Engineer: The target is a bacterial helix-turn-helix transcriptional regulator: MSVIGRFQNTENKVVWLPHEVVKATLLGDVSLIRTWREYFGLTQQALAQRAGMSQPALARLEKGETKPRTATLKKLAAAMGISVAQLTG

The starting antibody Fv, with heavy (HC) and light (LC) chains each numbered sequentially, is: VH: QVQLQQSDAELVKPGASVKISCKASGYPVDYMVLHWVKQKPEQGLEWIGYITLETDETKYNEKFKGKATLTADKSSSTAYMQLNSLTSEDSAVYFCKMDLFHYWGQGTTLTVSS VL: DIVMTQSQKFMSTSLGNRVSVTCKASQNIDSALAWFQQKPGQSPKTLIYSASRRHSGVPDRFTGSGSGTDFTLTINNVQSEDLAEYFCQQGLTLSLTFGGGTKLEIK

Folding the sequences together gives this model.
């Protein structure tokens, strides 16, 4: 995936983000969790299964109805094989 | 760019053990999931198992339990696979592979010869 | 285990033709399907991920389609460098399984 580039997140750390993830962040309408999930082509059910959480819980996180705790961010990062820093920018 | 660089080919005797490495570069490695895959000549691909570099969480294909041991060194972004009690059936090319990013290592050829 | 079946082990075609490689999953895997190409003596190279998305640097003559259980890799305008074996892989879970492969010969 040669579209992964270097970007500075909200904690002033350099992270690697795909171009499509950066583009969605610039539009401002979708969560980073959803953006990464769609980048990998996973359904909510597939990501929830990988992360060991319910699909309704994931849907609420993606809609912004709940804020993810650090433990939840770690589960999602592990489920997608990315860093927590790539989810907090 | 993202790369998975594997250790060099090995020629070993039956009964020995070998440890193959896979070093990731050009990618943040926190919760990176690396799979190991076996390919014998003229045969398909067999999944051995995975390791998550941050947590050392592993899972093995039942066929390879007791044969393969997966470890990682997070500080060097390197995963390892040890193969024990080698026989000629272990002669193959072994690949490491990133889970959802789908990058492949170049492969490590293992030859077990008496 | 999720069994991935590529029913055709060998296929033969001519330069410029269109060829389709099929892959069937033993259960619904949504779009969690990748295709890779392995040329003789080389490591696999990923062509398609998520059933239909091209990996970086892959020519647009390679397309993937399907969802659920039936998947197709289509190679349009076959070139001589497409002489390879093509494998599918499911990634619905972290316990990966692979199709048996399809060897493409070019006349």
């Amino acid at each position: 995936m040669s579209v992964i580039g270097r970007f500075q997140n909200t904690e002033n750390k350099v992270v690697w983000l795909p171009h499509e993830v950066v583009k969605a962040t610039l539009l401002g309408d979708v969560s980073l969790i959803r953006t990464w999930r769609e980048y990998f082509g996973l359904t909510q059910q597939a990501l929830a299964q990988r992360a060991g959480m319910s699909q309704p819980a994931l849907a609420r996180l993606e809609k912004g109805e709940t804020k993810p705790r650090t433990a939840t961010l770690k589960k999602l990062a592990a489920a997608m094989g990315i860093s927590v820093a790539q989810l907090t920018g | 760019q993202v790369q998975l660089q594997q250790s060099d080919a090995e020629l070993v005797k039956p009964g020995a053990s070998v440890k193959i490495s896979c070093k990731a570069s050009g990618y943040p490695v926190d919760y990176m999931v690396l799979h190991w895959v076996k390919q014998k000549p003229e045969q398909g691909l067999e999944w051995i198992g995975y390791i998550t570099l941050e947590t050392d969480e592993t899972k093995y294909n039942e066929k390879f339990k007791g044969k393969a041991t997966l470890t990682a060194d997070k500080s060097s972004s390197t995963a390892y696979m040890q193969l024990n009690s080698l026989t000629s059936e272990d002669s193959a090319v072994y690949f490491c592979k990133m889970d959802l990013f789908h990058y492949w290592g170049q492969g490590t050829t293992l030859t077990v010869s008496s | 285990d999720i069994v991935m079946t590529q029913s055709q082990k060998f296929m033969s075609t001519s330069l410029g033709n269109r060829v389709s490689v099929t892959c069937k999953a033993s259960q619904n895997i949504d779009s969690a399907l990748a295709w890779f190409q392995q040329k003789p003596g080389q490591s696999p190279k990923t062509l398609i991920y998520s059933a239909s998305r091209r990996h970086s640097g892959v020519p647009d003559r390679f397309t993937g389609s399907g969802s659920g259980t039936d998947f197709t890799l289509t190679i349009n305008n076959v070139q001589s460098e497409d002489l390879a074996e093509y494998f599918c892989q499911q990634g619905l879970t972290l316990s990966l399984t692979f199709g048996g492969g399809t060897k493409l010969e070019i006349k």

Analyst: All structures and binding changes here come from a model's predictions, not from measurements.

Engineer: HC Y103, in CDR-H3, grazes target M1. I'm worried Y103H might wreck binding. Should I be?

Analyst: Yes, binding is predicted to worsen sharply. The model cannot place the antibody reliably. So faint a contact doesn't explain that, though tyrosine may support the loop.

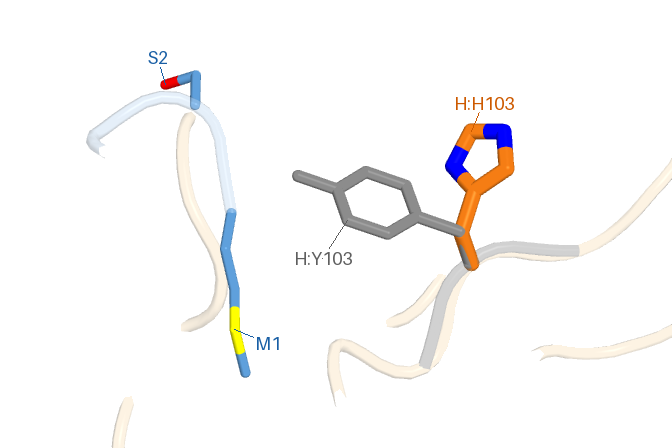
HC Y103H is overlaid on the earlier pose near target M1 and S2, with the old side chain gray, the new orange and the target blue. These views use one predicted model apiece and draw its polar contacts as dashes; the text counts only contacts that most of the models share.

Engineer: HC G26, in CDR-H1, has no lasting target contact. Is complex formation favoured or disfavoured by G26A?

Analyst: Strongly disfavoured in the prediction, with no dependable pose. Perhaps the loop needs a backbone bend that glycine makes more easily.

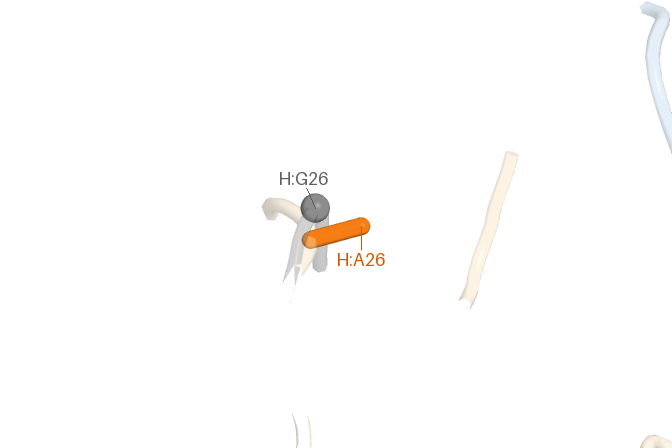
HC G26A is overlaid on the earlier pose, with no target residue close enough to draw.

Engineer: HC D30, in the same loop, also lacks a steady contact. Is D30N likely to hurt the interaction?

Analyst: Yes, badly, according to the model, and the docking becomes uncertain. The edit keeps the size but removes the charge; contacts don't show why that matters.

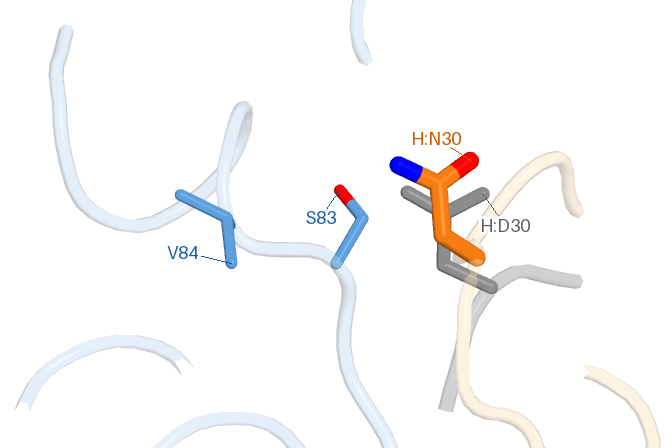
HC D30N is overlaid on the earlier pose near target S83 and V84.

Engineer: HC P28 rests against target W16. Should I worry about P28I?

Analyst: Yes, predicted binding falls steeply, and no clear pose emerges. Isoleucine is also hydrophobic, but may fail to replace proline's backbone restraint or its fit against tryptophan.

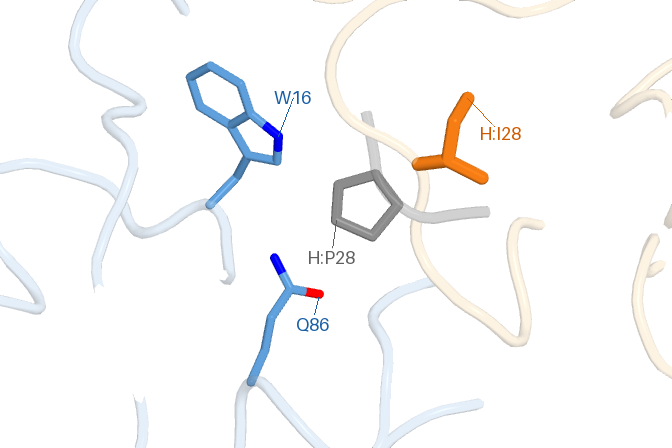
HC P28I is overlaid on the earlier pose near target W16 and Q86.

Engineer: LC S56, in CDR-L2, lies against target M1. Does S56I favour or disfavour the complex?

Analyst: Neither; predicted formation is about the same. Isoleucine only brushes target M1, S2 and V3, probably burying little at this chain end.

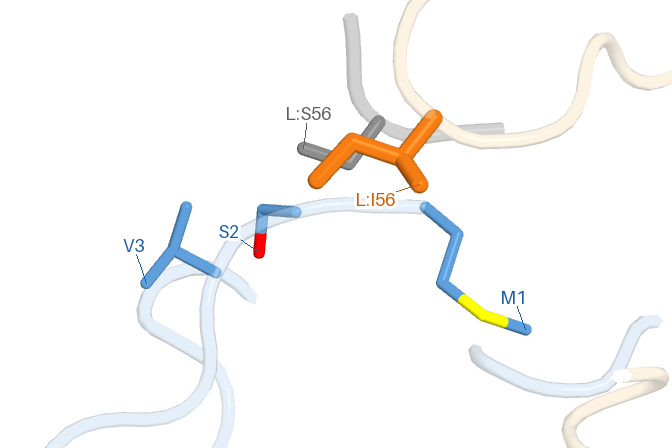
LC S56I is shown with target M1, S2 and V3.

Engineer: LC D30, in CDR-L1, hydrogen-bonds to target T43. Could D30L hurt the interaction?

Analyst: No, it is expected to stay much the same. Leucine packs against target Q45 and A46, and LC S50 gains a hydrogen bond to the target F40 backbone, plausibly offsetting the lost bond. The baseline is still the starting design.

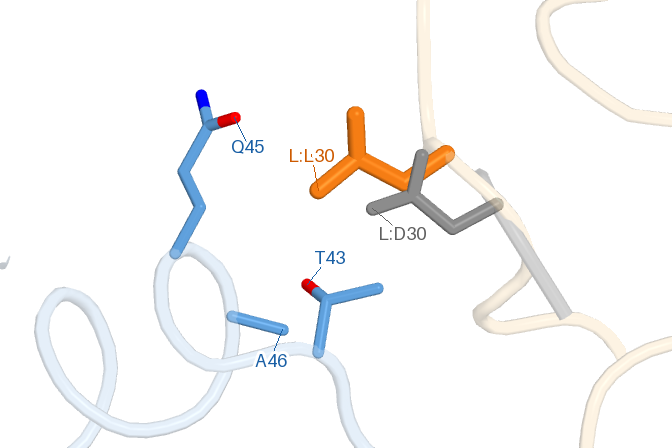
LC D30L is shown with target T43, Q45 and A46.

Engineer: LC G91, in CDR-L3, hydrogen-bonds through its backbone to target R50. Might G91L wreck binding?

Analyst: No, it is predicted to enhance it, and this variant becomes the baseline. The bond survives and LC T93 adds another backbone bond to that arginine, while LC Y49 loses target M1. Leucine may steady the loop around the arginine.

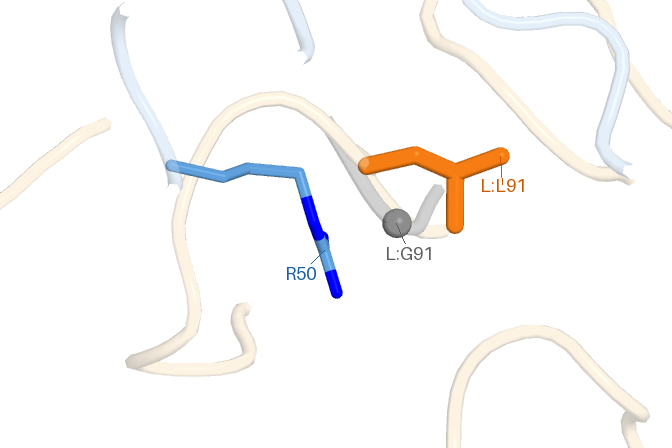
LC G91L is shown with target R50.

Engineer: In CDR-H3, HC D99 forms a salt bridge with target R50, and HC F101 packs against target M1, W36, Y39, F40 and I82. Is the complex favoured by D99L/F101H?

Analyst: It is heavily disfavoured in the model, which finds no convincing pose. Losing the charge pair or putting polar histidine against a hydrophobic patch could each be responsible.

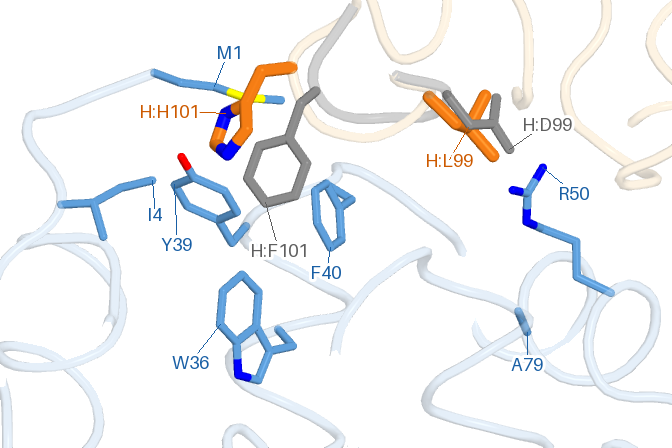
HC D99L/F101H is overlaid on the earlier pose near target W36, Y39, F40 and R50.

Engineer: HC Y27, in CDR-H1, has no steady contact, while HC D99 has that salt bridge. Is Y27R/D99A likely to hurt?

Analyst: Yes, the predicted loss is large, and the placement is unreliable. The missing salt bridge is again a suspect, but this variant cannot separate the edits.

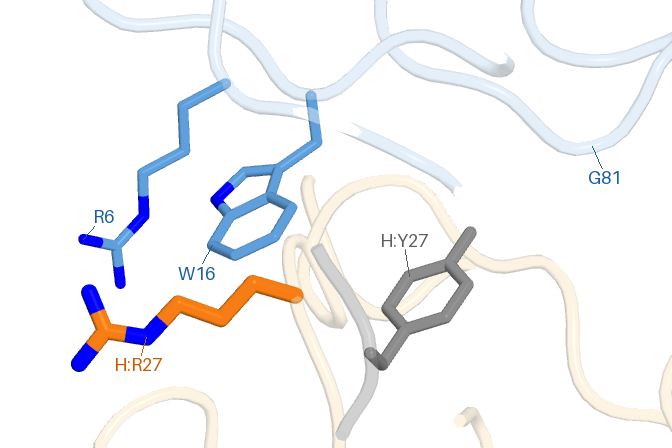
HC Y27R is overlaid on the earlier pose near target R6, W16 and G81.

Engineer: HC P28 touches target W16, and neighbouring HC V29 has no regular partner. Should P28L/V29I worry me?

Analyst: Yes, binding is predicted to be far worse, with no settled pose. Both variants lacking this proline fare poorly, suggesting it matters, although V29I may contribute.

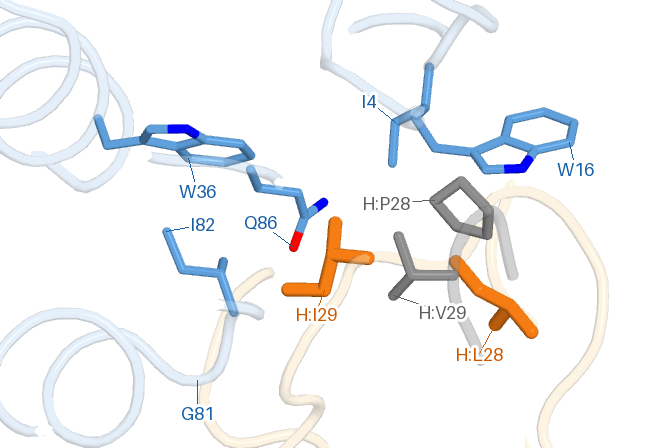
HC P28L/V29I is overlaid on the earlier pose near target W16, W36 and I82.

Engineer: LC L92, in CDR-L3, sits against target A46 and Q49. Does L92M favour or disfavour the complex?

Analyst: It favours it in the prediction, so it joins G91L in the baseline. Methionine keeps both contacts, HC Y31 gains packing with target W16 and Q86, and LC D30 picks up its bond to target T43 again. The flexible, unbranched side chain may let the whole antibody settle better.

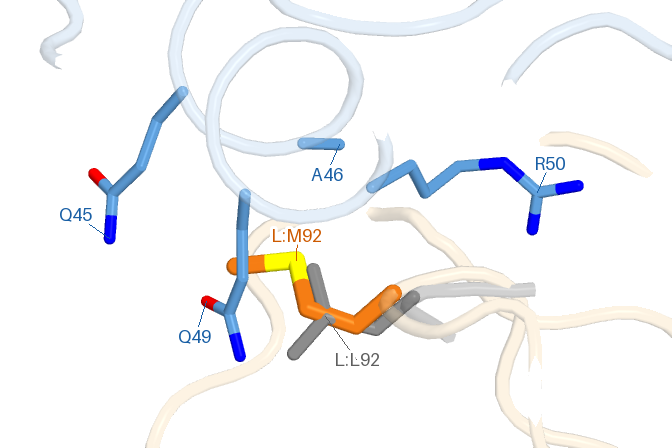
LC L92M is shown with target Q45, A46, Q49 and R50.

Engineer: HC L100, in CDR-H3, nestles among target F40, L42, R50 and M80. Would L100A hurt the interaction?

Analyst: Yes, severely, in the model, and the pose becomes doubtful. Alanine is probably too small to fill this largely hydrophobic pocket.

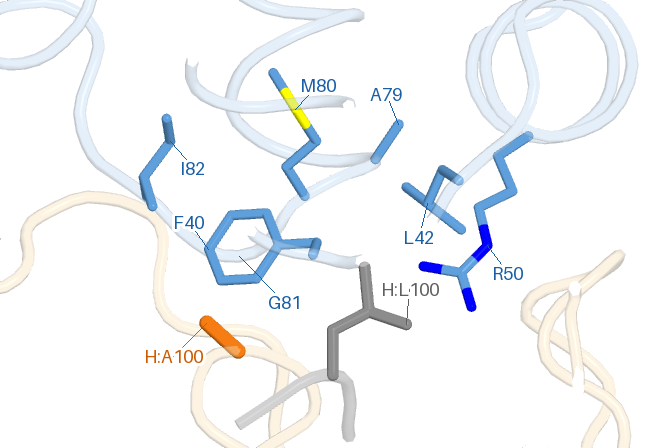
HC L100A is shown with target F40, L42, R50 and M80.

Engineer: HC Y27 now hydrogen-bonds to target Q86. Should I worry about Y27R alone?

Analyst: No, it seems to leave predicted binding alone, and the baseline stands. Arginine just grazes target I4. HC Y31 loses target W16, S83 and Q86, while HC M32 gains target I82 and S83, perhaps compensating. That points to D99A in the earlier pair, though the baseline has since changed.

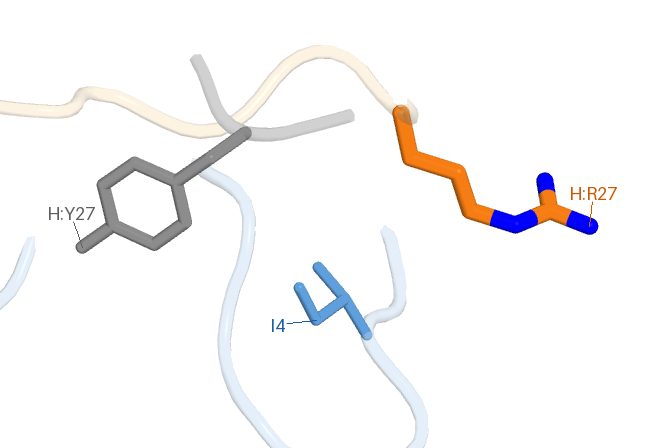
HC Y27R is shown near target I4, with the old binder overlaid on the new pose.

Engineer: In CDR-H1, HC Y31 packs against target W16, S83 and Q86, and HC M32 has no persistent contact. Is the complex favoured or disfavoured by Y31F/M32N?

Analyst: Favoured, the model predicts, and both edits enter the baseline. Phenylalanine only skims target G81. Asparagine packs against target G81 and I82, making a backbone-to-backbone hydrogen bond with the first and bonding to the second's backbone.

HC D30 also gains packing and a backbone bond with target Q86, and HC V33 reaches target A78. HC Y27 loses its bond to target Q86, and LC L94 leaves target A79. A small amide plausibly suits the exposed backbone of this target loop, but neither edit can be credited alone.

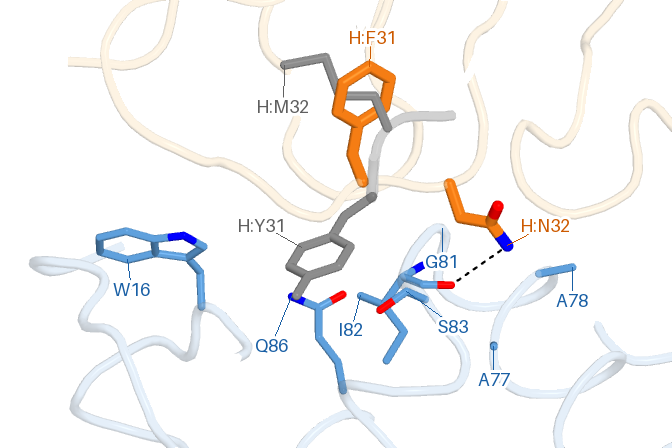
HC Y31F/M32N is shown with target W16, G81, I82, S83 and Q86.

Engineer: HC Y27 now leans on target I4. Is Y27S likely to hurt?

Analyst: No, the computed interaction is about the same, so tyrosine stays. Serine has no steady contact, and LC Y49 regains target M1. With arginine also tolerated, the ring appears dispensable.

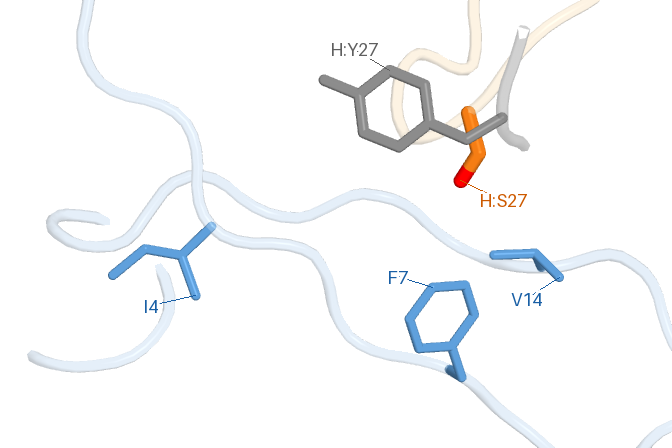
HC Y27S is shown with target I4, F7 and V14.

Engineer: LC S56 no longer holds any target contact. Might S56K wreck binding?

Analyst: No, predicted binding hardly moves, and serine stays. Lysine finds no stable partner either, suggesting this position is peripheral.

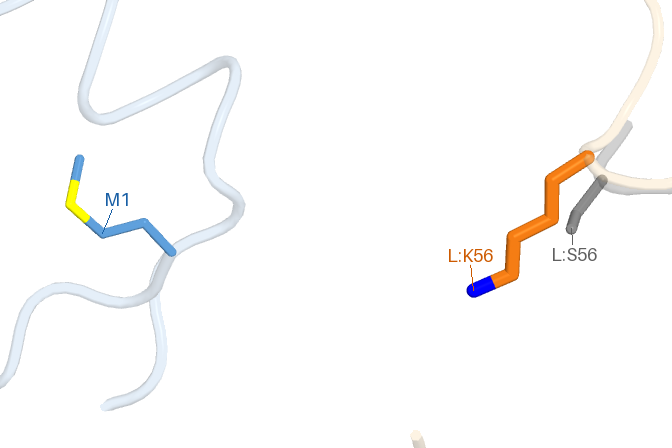
LC S56K is shown near target M1.

Engineer: Which design comes out best?

Analyst: The one with HC Y31F/M32N and LC G91L/L92M. Its interface is modelled with confidence, and it is predicted to bind far better than the start: VH: QVQLQQSDAELVKPGASVKISCKASGYPVDFNVLHWVKQKPEQGLEWIGYITLETDETKYNEKFKGKATLTADKSSSTAYMQLNSLTSEDSAVYFCKMDLFHYWGQGTTLTVSS VL: DIVMTQSQKFMSTSLGNRVSVTCKASQNIDSALAWFQQKPGQSPKTLIYSASRRHSGVPDRFTGSGSGTDFTLTINNVQSEDLAEYFCQQLMTLSLTFGGGTKLEIK

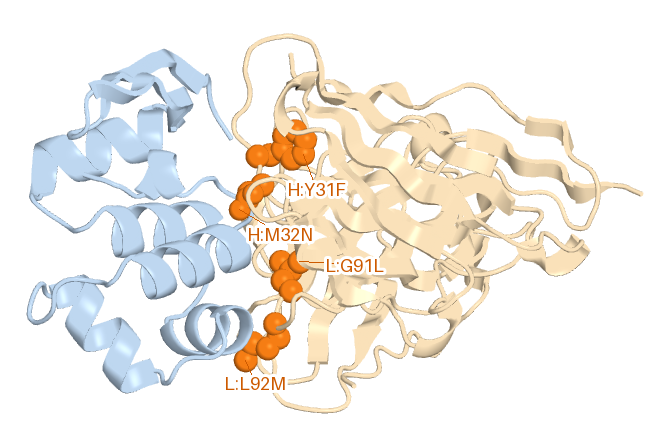
The final complex shows the target in pale blue, the binder in pale orange and the changed side chains as orange spheres.

Engineer: What does this target want from a binder?

Analyst: The predictions favour a hydrophobic centre: leucine at HC 100 against target F40, L42 and M80, and phenylalanine at HC 101 against target W36, F40 and I82. Beside it, target R50 takes an acidic partner at HC 99 and backbone bonds from LC 91 and 93. Leucine at LC 91 and methionine at LC 92 suit that loop.

Exposed target backbone offers further hydrogen bonds: LC R53 reaches target E38 and Y39, LC S50 reaches target G41, and HC N32, introduced with HC F31, reaches target G81 and I82.

The predictions argue against shrinking HC L100 or replacing HC G26, P28, D30 or Y103, even where contacts look sparse. Keeping HC D99 and F101 also looks prudent, though they change only in paired edits. HC 27, LC 30 and LC 56 tolerate the substitutions tried, with no predicted gain.